# Nanobody variants against a Neobacillus HPr family phosphocarrier protein

The target is an HPr family phosphocarrier protein from Neobacillus.

Target sequence: MMQQTVELNNMDVLGLKPITQLVQEASRFHSEISLTHKGRKVNLKSLLGVTTLMLGNKQKVTIETSGQDEKEALEHLLKKLESFS

Starting nanobody, numbered sequentially along the chain: QVQLVETGGGLVQPGGSLRLSCTASGFTDGLYISNWVRQAPGKGLEWLSGILSIGDRTSYADSVKGRFTISRDNAKNTLYLQMNSLQPDDTAVYFCARLDLYEVGGIFTAYAYWGQGTQVTVSS

A model of the two together, with the target as the first chain:
Amino acid sequence: MMQQTVELNNMDVLGLKPITQLVQEASRFHSEISLTHKGRKVNLKSLLGVTTLMLGNKQKVTIETSGQDEKEALEHLLKKLESFS
Amino acid sequence: QVQLVETGGGLVQPGGSLRLSCTASGFTDGLYISNWVRQAPGKGLEWLSGILSIGDRTSYADSVKGRFTISRDNAKNTLYLQMNSLQPDDTAVYFCARLDLYEVGGIFTAYAYWGQGTQVTVSS
Repeated sequence: MMQQTVELNNMDVLGLKPITQLVQEASRFHSEISLTHKGRKVNLKSLLGVTTLMLGNKQKVTIETSGQDEKEALEHLLKKLESFS
Repeated sequence: QVQLVETGGGLVQPGGSLRLSCTASGFTDGLYISNWVRQAPGKGLEWLSGILSIGDRTSYADSVKGRFTISRDNAKNTLYLQMNSLQPDDTAVYFCARLDLYEVGGIFTAYAYWGQGTQVTVSS
């Protein structure tokens, strides 16, 4: 298992577009991938789950990856988050 | 036809309080997030708070945490924003926005609906 905490930036006001893209990218990996915000953990491959976190700019989230491609998954998702900034 | 209508804006002195309402009509039941967003003169949109349609989960922007309270009355299909300790930089048009979550053809989709906005002015 690997994990990293990051701060969200350049989200649109409701976060819909960046979160949709992130879920799509996460779904390409075999690993289990979760996103945690303020103690609530959701499946990053689930758009329903992620939007219930009500994420926005300046909030910190933790991405966790676990599985055969866990390193590649984490690195890719962190890079995707940086491309939003 | 779906509609979101904000009411309750107005002029208030610094330190004062105001409660905004947003009445929803024409929506089907489902999973959604109701939100308050504001736009100050000459600035972009700022998300303030959200509340999930199922359960009591709420979230707040740091700029309003502790001063603003989001709530909902399901019997009246009405979303509220209680605003306390208002200051001049809270002056803005306040919008309610509803983010509906649904599935079309096996693909999850989200769509945002917006009200017309209500003006809040904080001034002596």

All structures and binding effects described here are computed predictions, not experimental measurements.

Step 1. With L52I/R57G/A97I, predicted affinity decreases relative to the starting design. Originally, binder L52 rests against target T52, binder R57 against target R40 and M54, and binder A97 against target L14. Glycine removes a repulsion between arginines but also the packing that R57 supplies, which may be a poor exchange. The variant cannot be placed reliably on the target, and the starting design remains the running best.

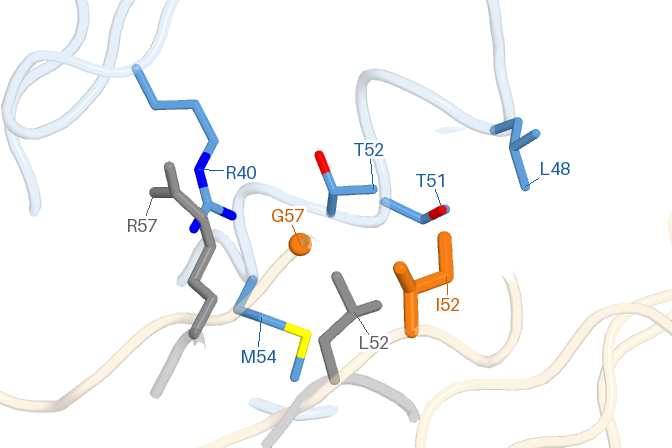
L52I and R57G near target R40, T52 and M54, with old side chains in gray, new ones in orange and target residues in blue. These views use one predicted model apiece and draw its polar contacts as dashes; the description keeps to bonds found in a majority of the models.

Step 2. L99F/A112V decreases predicted affinity. In the running best, L99 in the binder's CDR3 contacts target L16, while binder A112 only grazes target L14. Both replacements add hydrophobic bulk, and a rigid ring may fit beside target L16 less readily than leucine. The modelled complex is too uncertain to confirm this, and neither mutation is kept.

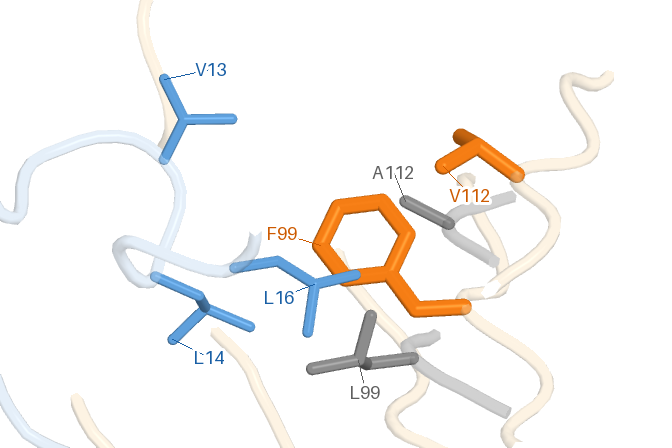
L99F and A112V beside target V13, L14 and L16.

Step 3. Y32S/F108V gives a decrease in predicted affinity. Binder F108 in CDR3 lies against the helical target residues L47 and L48, whereas binder Y32 has no persistent target contact. Valine could alter the fit against the leucines and serine could alter the shape of CDR1, but no dependable binding arrangement emerges. The starting design stays in place.

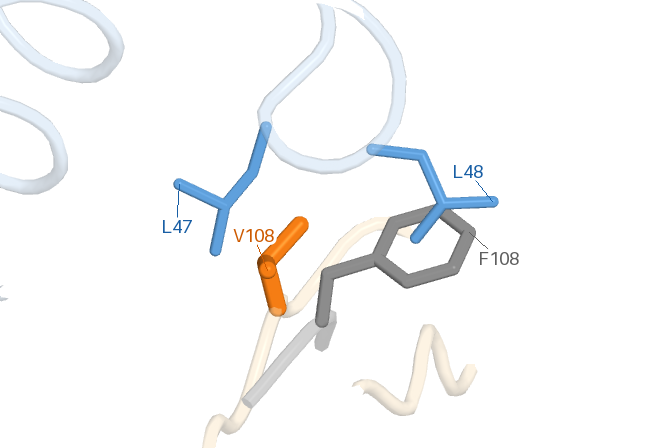
F108V near target L47 and L48, with the variant superimposed on the earlier design's pose.

Step 4. With G55D/F108T/A112I, predicted affinity increases greatly. Binder I112 packs against target L14 and L16, where alanine scarcely reached the former, plausibly burying more nonpolar surface. Binder T108 keeps contact with target L47 and L48 despite its smaller size, and binder D55, like the glycine before it, has no stable partner. Binder R57 also gains a hydrogen bond to the backbone of target T52. The individual contributions cannot be separated, and all three mutations enter the running best.

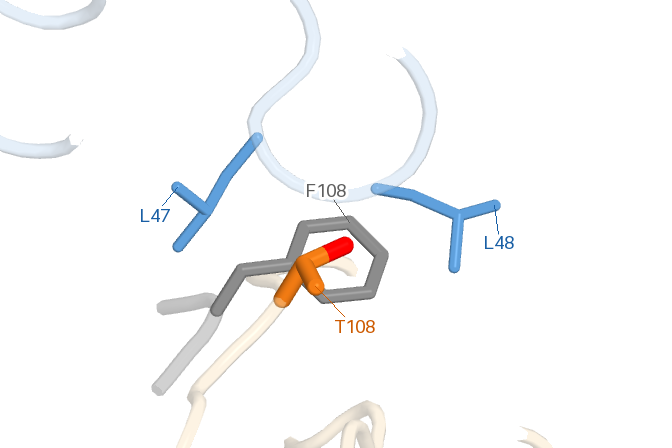
F108T beside target L47 and L48.

Step 5. L31W/R57D/A110L sharply decreases predicted affinity. In the running best, binder L31 touches target L48 and binder A110 touches target L16, so larger residues may crowd these sites. Aspartate at binder position 57 complements the charge of target R40 in principle, but lacks arginine's reach and its ability to donate side-chain hydrogen bonds. The variant's contacts are unresolved, and it is dropped.

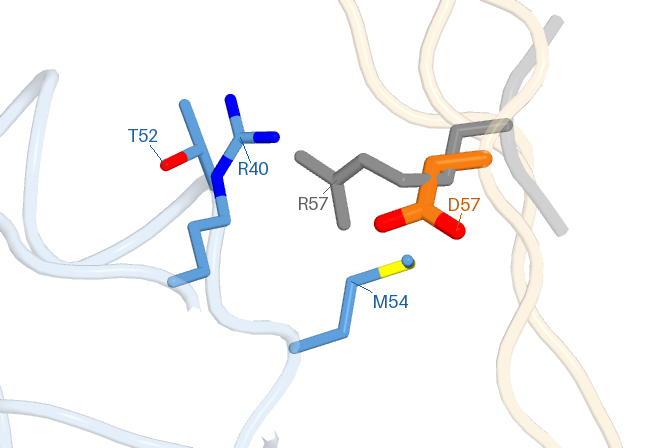
R57D with target R40, T52 and M54.

Step 6. After N35L/T58S/T108S, predicted affinity decreases. Binder L35 contacts target L14 as asparagine did, and binder position 58 stays at the fringe of target M54. Binder S108, lacking threonine's methyl group, keeps target L47 but loses target L48, while binder I112 loses target L16. Thinner packing on these leucines is a likely cause, and the running best is unchanged.

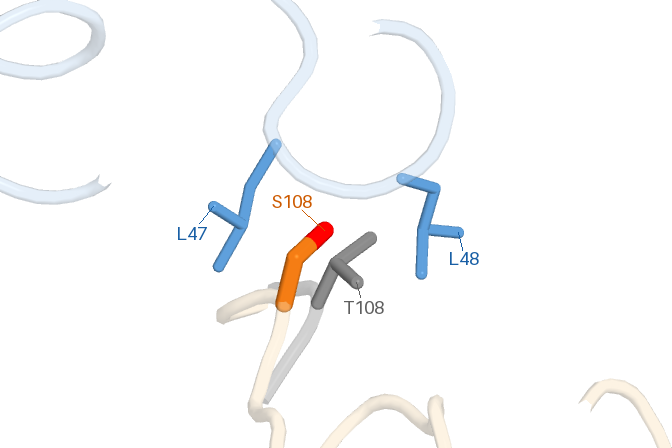
T108S next to target L47 and L48.

Step 7. R57G/L99V/L101F produces a large decrease in predicted affinity. Glycine removes the binder arginine that lies along target R40 and M54, and valine shortens a side chain already only just reaching target L16. Phenylalanine puts a ring where binder L101 fits against target L48 and T51. Any of these could contribute, as the new interface cannot be modelled with confidence. None is retained.

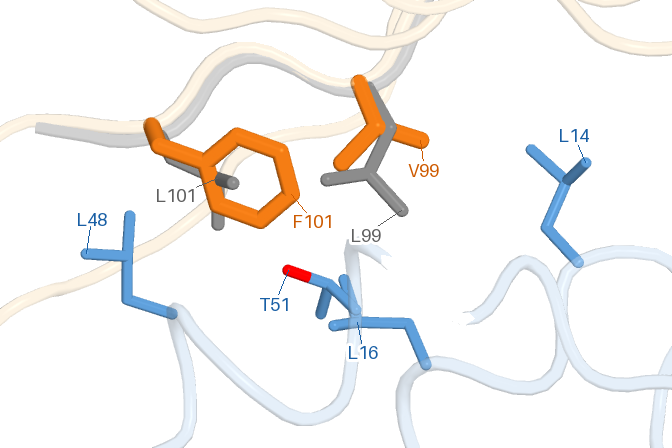
L101F and L99V near target L14, L16, L48 and T51, with the variant overlaid on the earlier design's pose.

Step 8. For G50I/R57N, predicted affinity decreases steeply. Binder G50 in CDR2 just brushes target M54, and there may be too little room for isoleucine. Asparagine may also be too short to reproduce the hydrogen bond between binder R57 and the target T52 backbone. Without a reliable placement both explanations are tentative, and the pair is set aside.

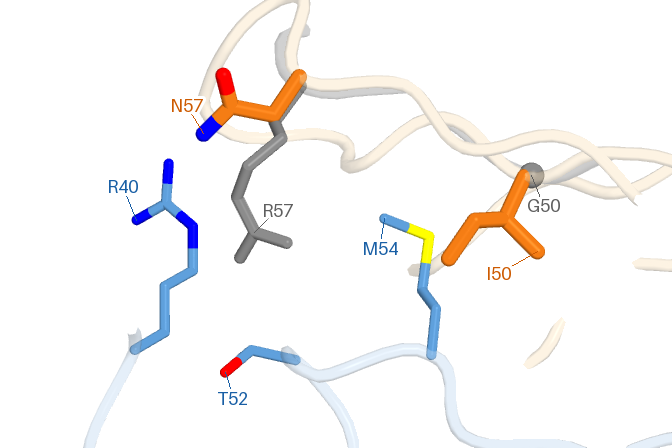
R57N and G50I near target R40, T52 and M54, with the variant superimposed on the earlier design's pose.

Step 9. N35V/L101R/I112P greatly decreases predicted affinity. Before mutation, binder N35 meets target L14, binder L101 meets target L48 and T51, and binder I112 spans target L14 and L16. Arginine brings charge to a largely nonpolar patch, and proline constrains the CDR3 backbone. Either could disrupt the fit, although the resulting geometry is uncertain. The running best stands.

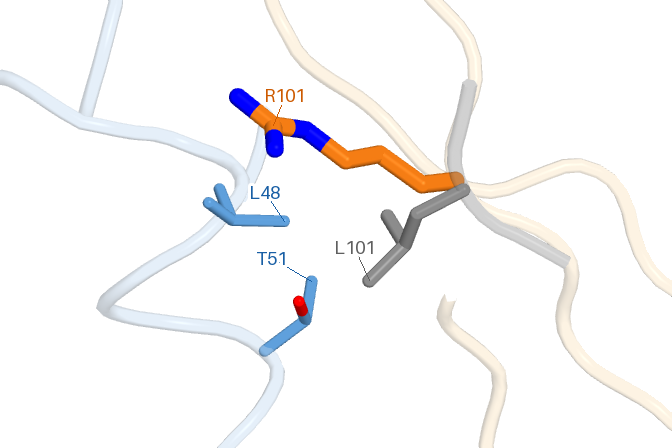
L101R beside target L48 and T51, with the variant placed in the earlier design's pose.

Step 10. With I33H/S59N/L101S, predicted affinity decreases sharply. Binder I33 and L101 together cover target L48, T51 and M54 in the running best, and binder S59 also touches that methionine. Replacing both aliphatic side chains with polar ones probably erodes this hydrophobic cover. The variant has no well-defined binding mode and is not carried forward.

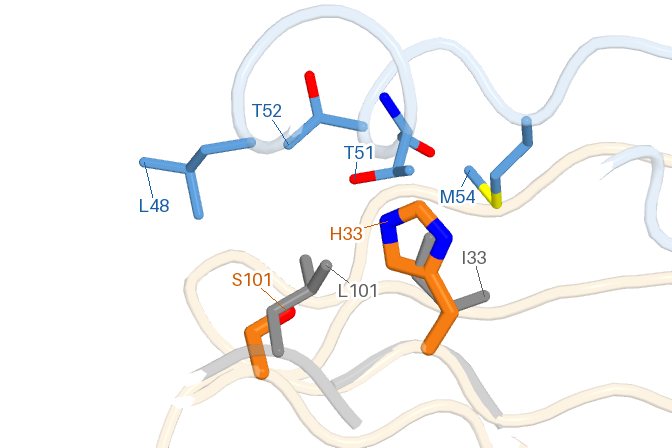
I33H and L101S near target L48, T51, T52 and M54, with the variant overlaid on the earlier design's pose.

Step 11. D55G/T108V leads to a large decrease in predicted affinity. Binder D55 has no lasting target contact, while binder T108 sits against target L47 and L48. Valine is close to threonine in size and would seem to suit leucines, so the old contacts do not explain the result, and new ones cannot be assigned. The threonine hydroxyl or the aspartate may support a loop conformation; both stay in the running best.

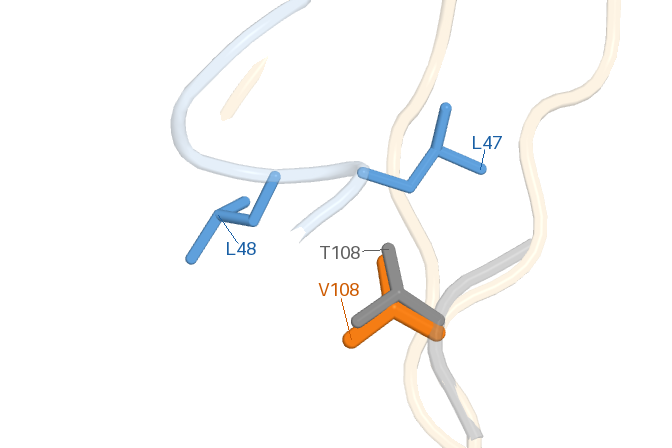
T108V with target L47 and L48.

Step 12. With S53N/D55G/T108V, predicted affinity again decreases greatly. This variant adds to the preceding pair a mutation at binder S53, which has no consistent target partner. Asparagine there does not rescue the pair, the binder's placement remains uncertain, and the variant is discarded.

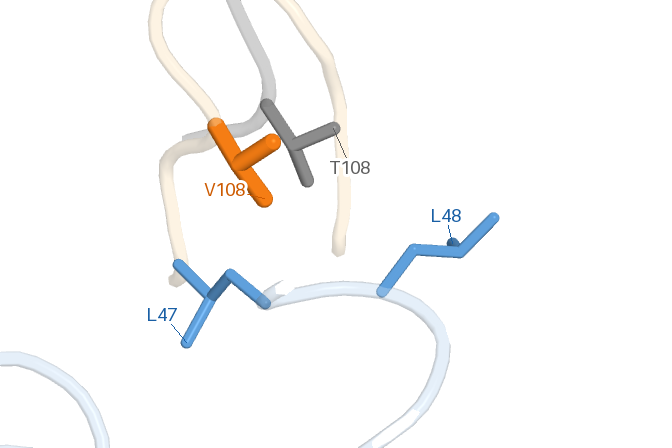
T108V near target L47 and L48, with the variant superimposed on the earlier design's pose.

Step 13. D29S increases predicted affinity. Neither aspartate nor serine at this binder CDR1 position makes a sustained contact with the target. The gain belongs to this single mutation, but direct contacts do not account for it; an effect on loop shape or overall charge is possible. S29 joins the running best.

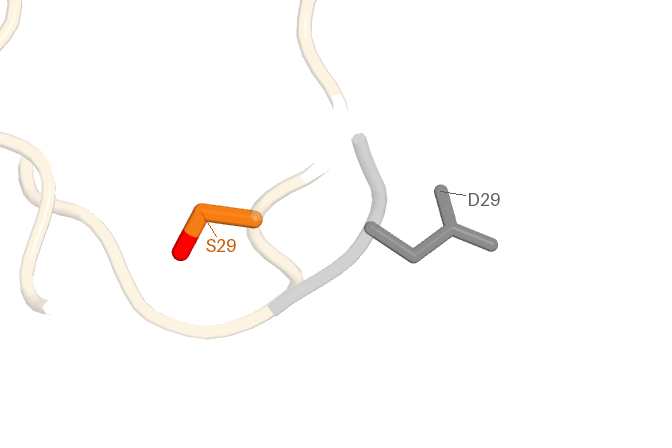
D29S with the old binder laid onto the new pose and no target residue close enough to be drawn.

Step 14. For R57L/A97L/A110F, predicted affinity decreases. Binder L97 packs against target L14, which alanine only skimmed, and binder F110 extends from target L16 to target L47 and T51. Binder L57 contacts target R40 and M54 without charge repulsion. However, the hydrogen bond to the target T52 backbone disappears, and binder N35 loses target L14. These losses may outweigh the added packing, and the mutations are not kept.

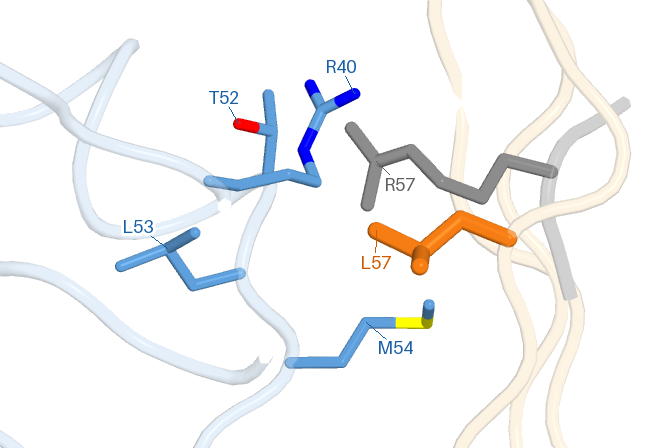
R57L among target R40, T52, L53 and M54.

Step 15. N35W/L99S/T108I decreases predicted affinity by a wide margin. Tryptophan may overfill the space where binder N35 meets target L14, and serine is unlikely to cover target L16 and T51 as binder L99 does. Isoleucine replaces binder T108 with a larger, wholly nonpolar residue near target L47 and L48. No trustworthy complex is available to distinguish these effects, and the running best holds.

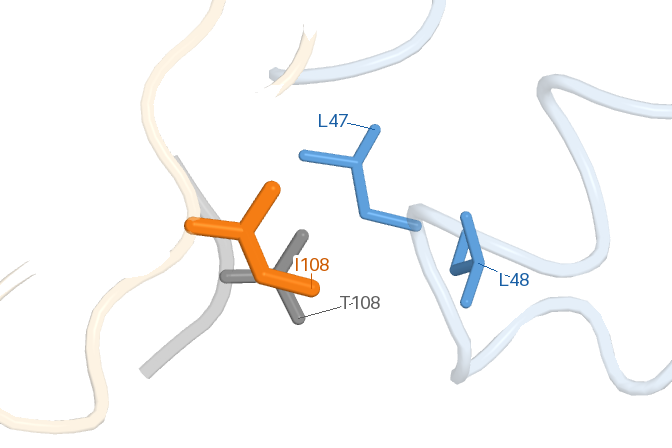
T108I beside target L47 and L48.

Step 16. With L31I/V104D, predicted affinity increases. Binder I31 contacts target L48 just as leucine did, and binder position 104 in CDR3 has no regular target contact before or after. The contacts therefore leave the gain unexplained. Isoleucine's branching may fit better, or aspartate may suit a position away from the interface. Both mutations are carried forward.

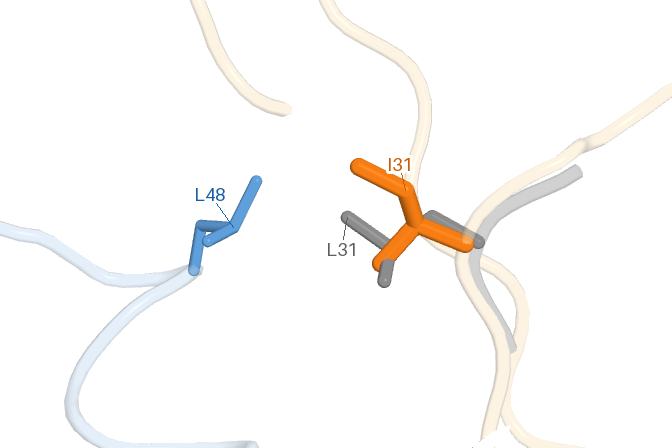
L31I next to target L48.

Step 17. S59V/L99Y brings a large decrease in predicted affinity. Binder V59 still touches target M54, and binder Y99 still touches target L16 and T51. Around them, binder L52 gains target M54 as binder R57 loses it, binder L101 gains target L47, and binder K65 is no longer near the like-charged target K38. The shifts suggest a less favorable seating, though none clearly explains so large a loss. The pair is rejected.

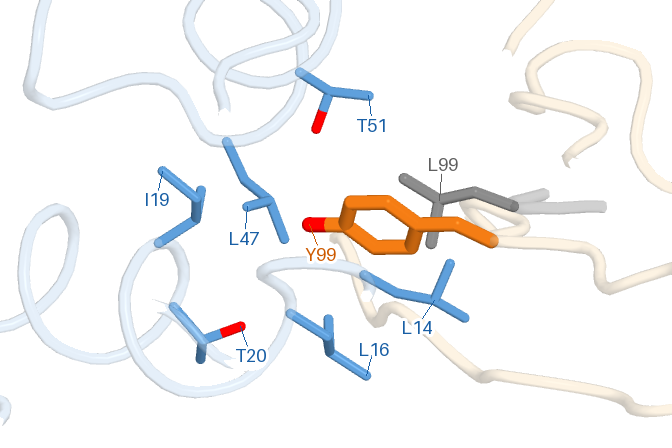
L99Y among target L14, L16, I19, T20, L47 and T51.

Step 18. With L101T alone, predicted affinity decreases greatly. Binder L101 bridges target L48 and T51, whereas the shorter, more polar threonine reaches only target L48. This isolates position 101 as important and suggests that leucine's nonpolar reach to target T51 is the reason. Leucine is retained.

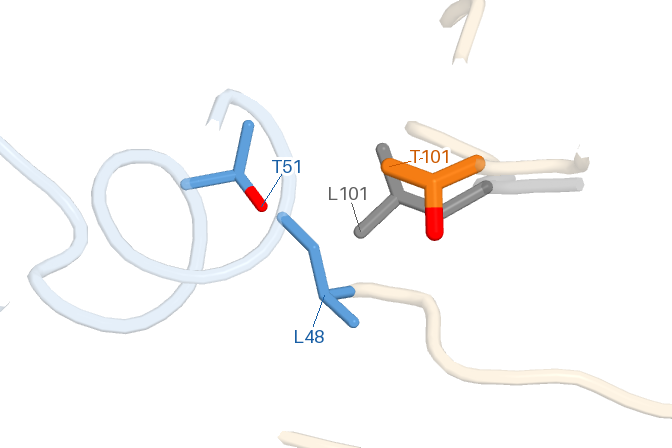
L101T beside target L48 and T51.

The best design overall is the variant from step 16, which carries D29S/L31I/G55D/V104D/F108T/A112I. Its predicted affinity is far higher than that of the starting design, and its interface is modelled with confidence.

Final sequence: QVQLVETGGGLVQPGGSLRLSCTASGFTSGIYISNWVRQAPGKGLEWLSGILSIDDRTSYADSVKGRFTISRDNAKNTLYLQMNSLQPDDTAVYFCARLDLYEDGGITTAYIYWGQGTQVTVSS

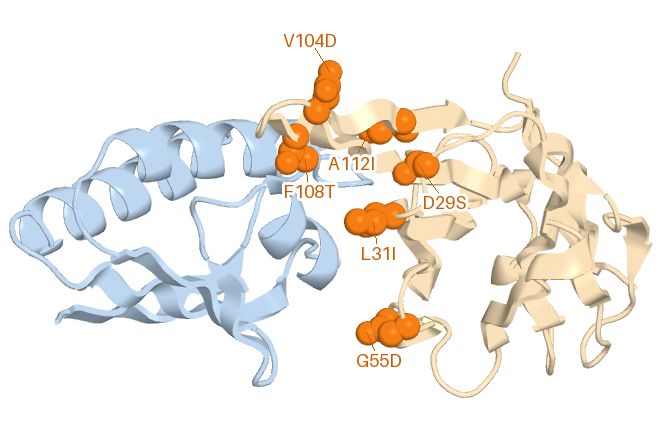
The whole final complex, with the target in pale blue, the binder in pale orange and side chains that differ from the start as orange spheres.

Against this target, the predictions favor moderately sized, mostly aliphatic side chains over a largely hydrophobic surface. Binder framework residues V37, L45 and W114 meet target V13, while binder N35, L99, A110, I112 and W114 cover target L14 and L16. Binder I31, I33, L52, L101 and T108 cover the helical patch of target L47, L48, T51 and T52, and binder I33 and S59 meet target M54.

The clearest predicted preferences, each from a single mutation, are for leucine over threonine at binder position 101 and, away from the interface, serine over aspartate at 29. Combined mutations suggest leucine at 99, isoleucine at 112 and a small polar threonine at 108, the last two accompanied by D55, as well as I31 together with D104. They also support a long hydrogen-bond donor at 57, where arginine reaches the target T52 backbone despite the nearby positive charge of target R40.

The predictions disfavor variants with aromatic residues at binder positions 31, 35, 99, 101 or 110, larger replacements for A97 or A110, or polar residues in place of I33, L99 or L101, although nearly all of this evidence comes from grouped mutations. Adding contacts or removing an apparent charge repulsion does not by itself ensure higher predicted affinity.